A nanobody against the archaeal RNA polymerase subunit Rpo11

The chemical problem at this site on Rpo11, a subunit of the archaeal DNA-directed RNA polymerase, was one of mixed character. Aromatic and aliphatic side chains lay on beta strands among lysines, glutamates and a serine, with a helix and a short loop alongside. A binder had to cover the greasy parts without stranding the polar ones, since a polar group that loses its water generally needs another partner. All the structures and binding effects that follow were computed by a model, and none was measured.

The target sequence was: MKIEVIKSGKDFAEFRMEGDRHTFSNLLKQKLLENSDVEYVSYILDHPTDTGAKFVLKTSGKSPKKVLDDAAKEIEADLDDFDKKVKKALKG

The starting binder, a nanobody of 117 residues, was: QVQLVESGGGLVQSGDSLRLSCTASGRVSNFYAMGWYRQAPGKRRELVADIIYNGNPDYADSVKGRFTISRDNTKDTVYLQMNSLKPEDTAVYYCNAFTLKLQEVYWGKGTQVTVSS

Backbone model:
């Protein structure tokens, strides 16, 4: 997965995540929507043949970088919790 | 200097339908996206549906198959058709609009939807 920044500013980022269509992009969008510092977030695949989703992210009070870092940490924590639960459930 | 005005909220019974509308007026038009959010008492505001300029709608899982978003770009108006309403759909519904060129989000004042059992 490759990230290409199209435009950025203090509270705005437009970027493309190459190599992902709806899998990680949908998870990331959902985590960002839960963050009260996110005023607007969406992603789009412009054409059926596009291999990367384009995100538009508008924040308040924090930079897009900080908000994205926080979302990534939340995803990491969810995966760690899942791993612990699987190990417990499939003990043997 | 953009004003969003929602209409169509009200009190209905479980299983009923409502249609919300929201019209943007002011110095800005041709929004990149328009959408609907809702906030129930004691809960965070959540996305219900949004629709980007190319007509590709996105929906919260909880409303898929029951709600339909559409927009009329000539009137800067977005609609939310809400079918098969449930008590858990009770919330204040907010319209929003986003301009890509100005990187600005605009919000309406909200309209109450109450669904009784």
């Amino acid at each position: 997965m490759k990230i290409e920044v199209i435009k950025s500013g203090k509270d705005f980022a437009e970027f493309r995540m190459e190599g992902d269509r709806h899998t990680f992009s949908n998870l990331l969008k959902q985590k960002l929507l839960e963050n009260s510092d996110v005023e607007y977030v969406s992603y789009i695949l412009d054409h059926p043949t596009d291999t990367g989703a384009k995100f538009v992210l508008k924040t308040s009070g924090k930079s897009p970088k900080k908000v994205l870092d926080d979302a990534a940490k939340e995803i990491e924590a969810d995966l760690d919790d899942f791993d612990k639960k699987v190990k417990k459930a499939l003990k043997g | 200097q953009v004003q969003l005005v929602e209409s169509g909220g009200g009190l209905v019974q479980s299983g009923d339908s409502l249609r919300l509308s929201c019209t943007a007026s002011g110095r800005v038009s041709n929004f990149y996206a328009m959408g609907w959010y809702r906030q129930a008492p004691g809960k965070r505001r959540e996305l219900v549906a949004d629709i980007i300029y190319n007509g590709n709608p996105d929906y919260a899982d909880s409303v898929k198959g029951r709600f339909t978003i559409s927009r009329d770009n000539t009137k800067d108006t977005v609609y939310l058709q809400m079918n098969s309403l449930k008590p858990e759909d009770t919330a204040v519904y907010y319209c929003n609009a986003f301009t890509l060129k100005l990187q600005e989000v605009y919000w309406g004042k909200g309209t109450q939807v109450t669904v009784s059992s």

Residues were numbered sequentially along each chain, without an antibody numbering scheme. In the starting model, the nanobody's CDR3 loop and Tyr32 of CDR1 lay against target Phe12, Glu39, Tyr40, Val56 and Lys58. CDR2 touched target Ile44 and set two aspartates, Asp50 and Asp58, against Lys29 on the helix. In the framework, binder Leu47 rested on target Leu33, and binder Arg44 hydrogen-bonded to the backbone of target Glu34. A script chose the swaps, and each mutant was made from and compared with the incumbent, the best design up to that point.

Mutant 1. Swapping the binder's tyrosine 32 to glutamine, in CDR1, made the modelled interface deteriorate sharply. The tyrosine had rested against target Val56, and with glutamine the model could no longer place the nanobody with confidence. A flexible amide was probably a poor substitute for a broad ring beside a hydrophobic side chain. The starting design remained the incumbent.

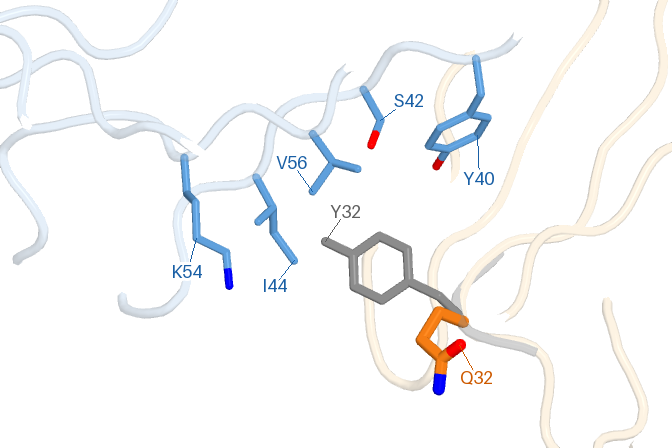
Tyrosine 32 to glutamine, laid onto the earlier pose near target Tyr40, Ile44 and Val56, with the old side chain in gray, the new one in orange and target residues in blue. Here and below, any dashes link polar atoms that lie close in one sampled model; a bond that most other predictions lack is treated as absent in the text.

Mutant 2. With leucine 100 to asparagine, in CDR3, the nanobody was predicted to bind more weakly. The leucine had nestled against target Phe12 and Val56, whereas the asparagine only grazed Phe12 and Glu14. The two side chains are similar in size, so the likely cost was trading a hydrocarbon tip for an amide that prefers water. Leucine was kept.

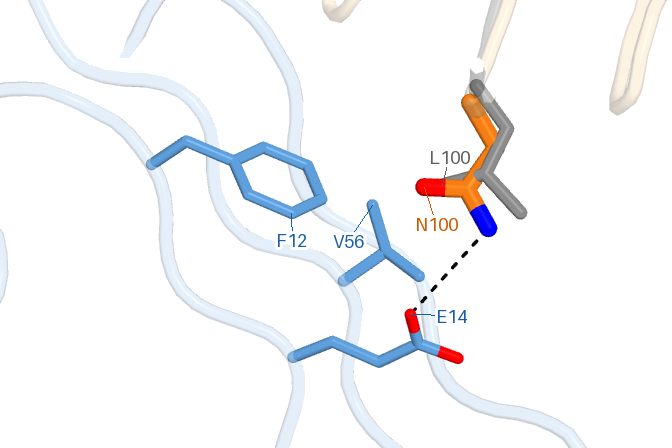
Leucine 100 to asparagine, with target Phe12, Glu14 and Val56.

Mutant 3. Phenylalanine 98 to alanine, also in CDR3, was strongly disfavored by the calculation. The ring had sat among target Phe12, Tyr40, Val56 and Lys58, and the alanine mutant had no reliable docking arrangement. A methyl group presumably left most of that space unfilled, and the swap was dropped.

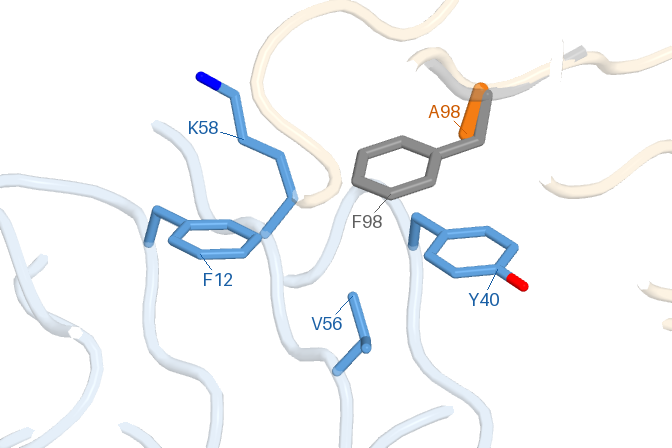
Phenylalanine 98 to alanine, laid onto the earlier pose among target Phe12, Tyr40, Val56 and Lys58.

Mutant 4. Changing valine 105 to proline, near the end of CDR3, gave a binder predicted to bind far worse. The valine had leaned on target Glu39, and with proline the complex became uncertain. That modest contact hardly explained so large an effect. Proline restricts the backbone and lacks an amide hydrogen, so it may have disturbed the shape of the loop itself. Valine stayed.

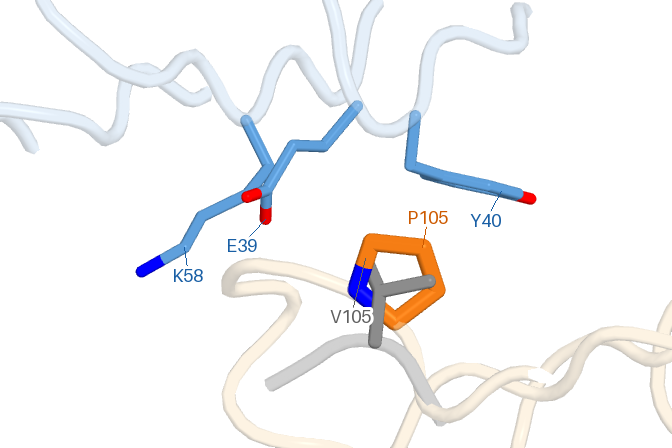
Valine 105 to proline, laid onto the earlier pose beside target Glu39, Tyr40 and Lys58.

Mutant 5. The modelled interface deteriorated severely on swapping phenylalanine 98 to aspartate. The ring's contacts with target Phe12, Tyr40, Val56 and Lys58 gave way to an arrangement the model did not trust. A carboxylate could in principle pair with the lysine, but it is costly to bury among nonpolar groups, and it offered little surface to replace the ring. The incumbent stood.

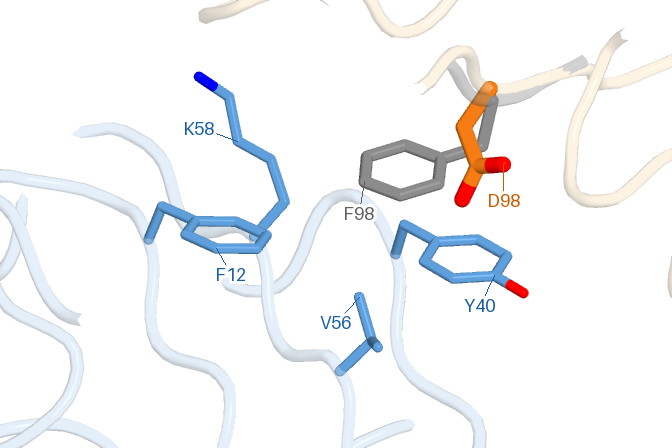
Phenylalanine 98 to aspartate, laid onto the earlier pose among target Phe12, Tyr40, Val56 and Lys58.

Mutant 6. After aspartate 50 to tryptophan, in CDR2, binding was predicted to be much weaker. The aspartate had formed a salt bridge with target Lys29, and the mutant found no convincing placement. The swap both removed a charge and added considerable bulk, so lost pairing and crowding could not be told apart. The aspartate was retained.

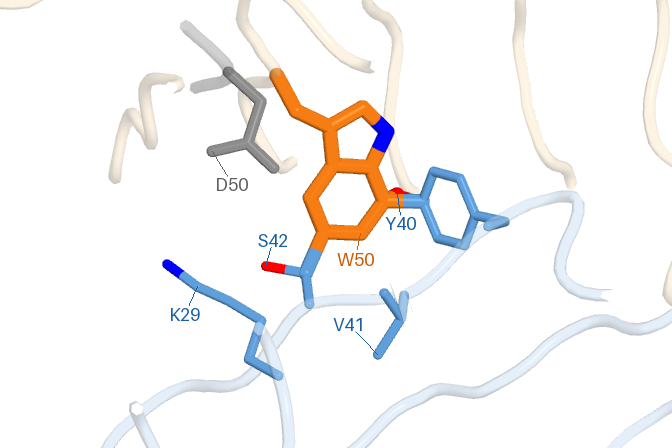
Aspartate 50 to tryptophan, with target Lys29, Tyr40, Val41 and Ser42.

Mutant 7. Phenylalanine 98 to glutamine was heavily disfavored by the calculation. Once again, no dependable complex formed without the ring that had joined target Phe12, Tyr40, Val56 and Lys58. Glutamine is neutral and longer than aspartate, which suggested that the trouble here went beyond charge to the loss of a broad nonpolar surface. Phenylalanine stayed.

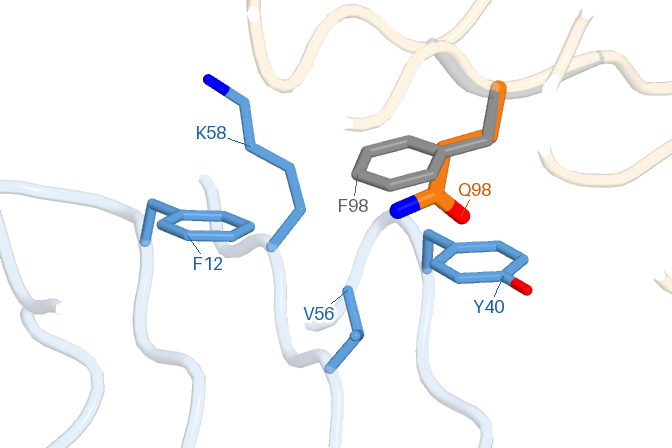
Phenylalanine 98 to glutamine, laid onto the earlier pose among target Phe12, Tyr40, Val56 and Lys58.

Mutant 8. The swap of tyrosine 32 to phenylalanine was predicted to bind worse. The new ring still lay on target Val56 and now touched Tyr40 as well, so the contacts did not explain the decline. The missing hydroxyl had made no identified hydrogen bond to the target, though it may have helped to position the ring or suited a partly wet location. The tyrosine was kept.

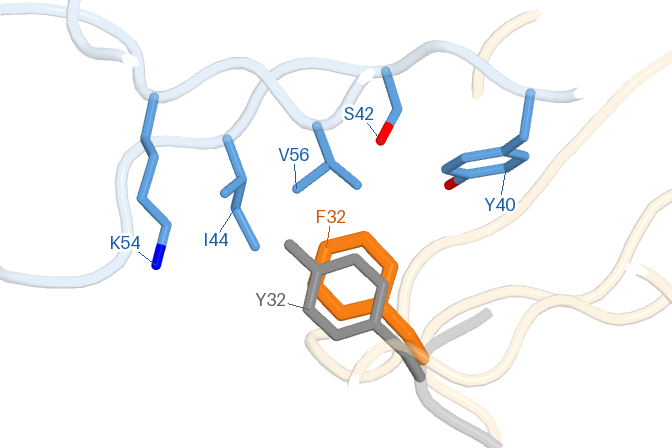
Tyrosine 32 to phenylalanine, with target Tyr40, Ile44 and Val56.

Mutant 9. With tyrosine 32 to methionine, the modelled interface deteriorated greatly. Where tyrosine had met target Val56, methionine yielded no trustworthy pose, so a hydrophobic side chain was evidently not enough. Taken with glutamine and phenylalanine, this suggested that a rigid aromatic ring mattered most and the hydroxyl added something further. The starting design was still the incumbent.

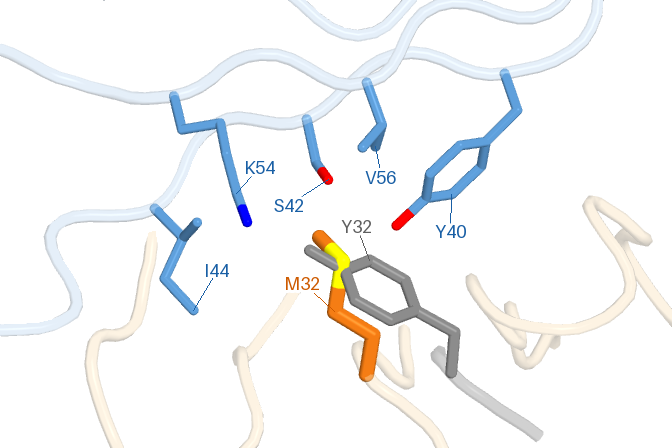
Tyrosine 32 to methionine, with target Tyr40, Ile44 and Val56.

Mutant 10. Glutamine 103 to arginine, in CDR3, left predicted binding essentially unchanged. Both residues lay against target Phe12 and hydrogen-bonded to Lys58 through the binder's backbone, while binder Arg44 gained a contact with target Glu34. A main-chain bond does not require a particular side chain, and either long stem could probably cover the ring. The swap was not carried forward.

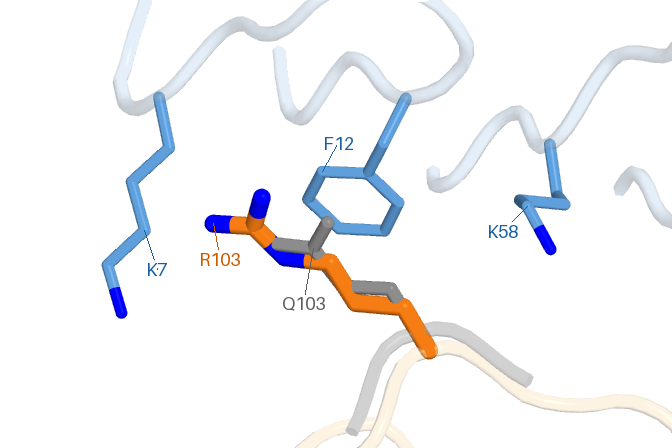
Glutamine 103 to arginine, with target Lys7, Phe12 and Lys58.

Mutant 11. With asparagine 56 to glutamine, in CDR2, the nanobody was predicted to bind more tightly. The asparagine had made no consistent contact with the target. The glutamine hydrogen-bonded to the backbone of target Tyr43 and Leu45 and lay against Ile44. One extra methylene apparently brought the same amide within reach of main-chain groups where the strand ran into the loop. This mutant became the incumbent.

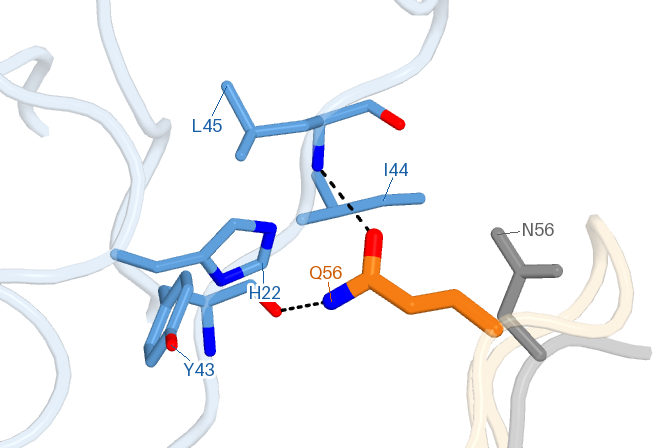
Asparagine 56 to glutamine, with target Tyr43, Ile44 and Leu45.

Mutant 12. The modelled interface improved on swapping isoleucine 52 to histidine, also in CDR2. The isoleucine had simply touched target Ile44, and the histidine kept that contact while adding a hydrogen bond to Ser42. Its ring, with a flat face and polar nitrogens, seemed suited to a spot where a hydrocarbon and a hydroxyl sat side by side. Elsewhere, binder Leu100 exchanged target Val56 for Glu14, and binder Arg44 lost its bond to the Glu34 backbone. The new incumbent carried both His52 and Gln56.

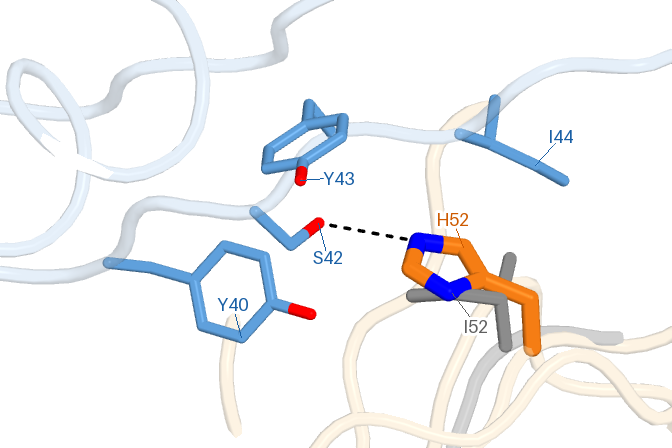
Isoleucine 52 to histidine, with target Tyr40, Ser42 and Ile44.

Mutant 13. Histidine 52 to valine was disfavored by the calculation. The valine still touched target Ile44 but could not bond to Ser42. Hydrogen bonds appeared elsewhere, from binder Arg44 to the target's Glu34 backbone, from binder Tyr53 to target Asp46, and from binder Asn54 to the target's Leu45 backbone. They apparently did not make up for the histidine, a reminder that more hydrogen bonds need not mean a better design. His52 stayed.

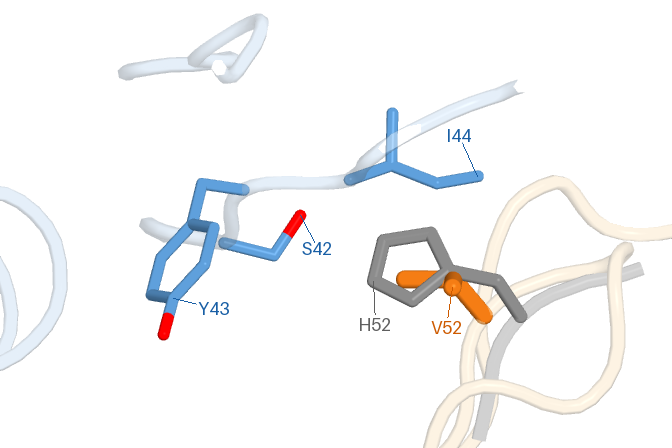
Histidine 52 to valine, with target Ser42, Tyr43 and Ile44.

Mutant 14. Swapping histidine 52 to proline gave a nanobody predicted to bind more weakly. Proline also kept the contact with target Ile44 and gave up the bond to Ser42, and binder Gln56 no longer lay against Ile44. Isoleucine, valine and proline had all touched Ile44 and all trailed histidine, which pointed to the serine bond as its likely advantage. The incumbent held.

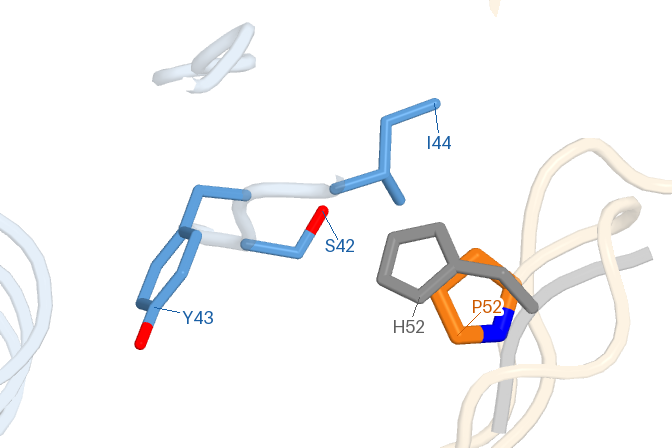
Histidine 52 to proline, with target Ser42, Tyr43 and Ile44.

Mutant 15. With phenylalanine 98 to threonine, the modelled interface deteriorated. In this incumbent the ring lay on target Tyr40 and Val56, and threonine reached only Tyr40. Binder Asp50 gave up its salt bridge with target Lys29 to touch and hydrogen-bond to Tyr40, binder Tyr32 gained target Ile44, and binder Val105 lost target Glu39. The interface seemed to have shifted around the missing bulk. The decline was milder than with earlier swaps here, but CDR2 now differed too, so this did not establish threonine as the better substitute. Phenylalanine was kept.

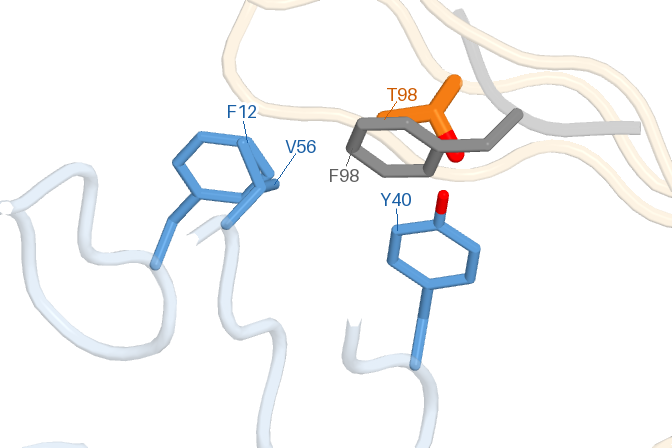
Phenylalanine 98 to threonine, with target Phe12, Tyr40 and Val56.

Mutant 16. Glutamine 103 to arginine, now alongside His52 and Gln56, made no appreciable difference to predicted binding. The contact with target Phe12 and the bond from the binder's backbone to Lys58 both persisted, although binder Leu100 lost touch with target Glu14. As before, the added positive charge seemed to bring nothing, and glutamine stayed.

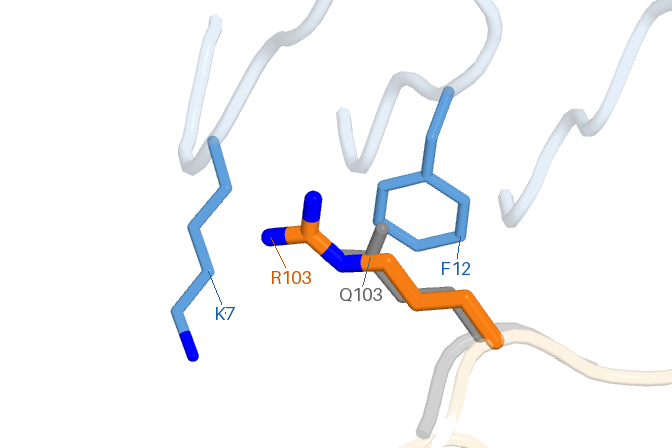
Glutamine 103 to arginine, with target Lys7 and Phe12.

The best design overall was mutant 12, combining asparagine 56 to glutamine with isoleucine 52 to histidine. It was predicted to bind far better than the starting nanobody, and its interface was modelled with confidence.

Its sequence was: QVQLVESGGGLVQSGDSLRLSCTASGRVSNFYAMGWYRQAPGKRRELVADIHYNGQPDYADSVKGRFTISRDNTKDTVYLQMNSLKPEDTAVYYCNAFTLKLQEVYWGKGTQVTVSS

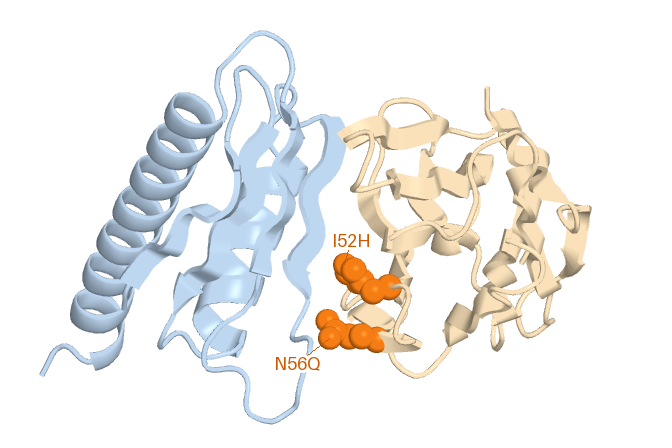
The whole final complex, with the target in pale blue, the binder in pale orange and the side chains that differ from the start as orange spheres.

What did this target want from a binder? Over its hydrophobic strand surface, the predictions favored large nonpolar side chains: phenylalanine at binder position 98 against target Tyr40 and Val56, tyrosine at 32 against Val56, and leucine at 100 against Phe12. Around target Ile44, they favored side chains that could both pack and hydrogen-bond, with His52 reaching Ser42 and Gln56 reaching the backbone of Leu45. Binder Tyr53 and Asn54 also lay against Ile44 in the final model. At the helix, the favored design kept Asp50 and Asp58 paired with target Lys29 and Leu47 on target Leu33, though of these only Asp50 was tested. Binder position 103, which bonded through its backbone, accepted glutamine or arginine.

The predictions argued against small or polar residues at binder position 98, against losing the ring or even the hydroxyl at 32, and against asparagine at 100, tryptophan at 50 and proline at 105. At 52 they disfavored purely hydrocarbon side chains. Overall, they favored preserving the aromatic contacts and the charge pairing while giving CDR2 polar groups that could reach the target's serine and exposed backbone.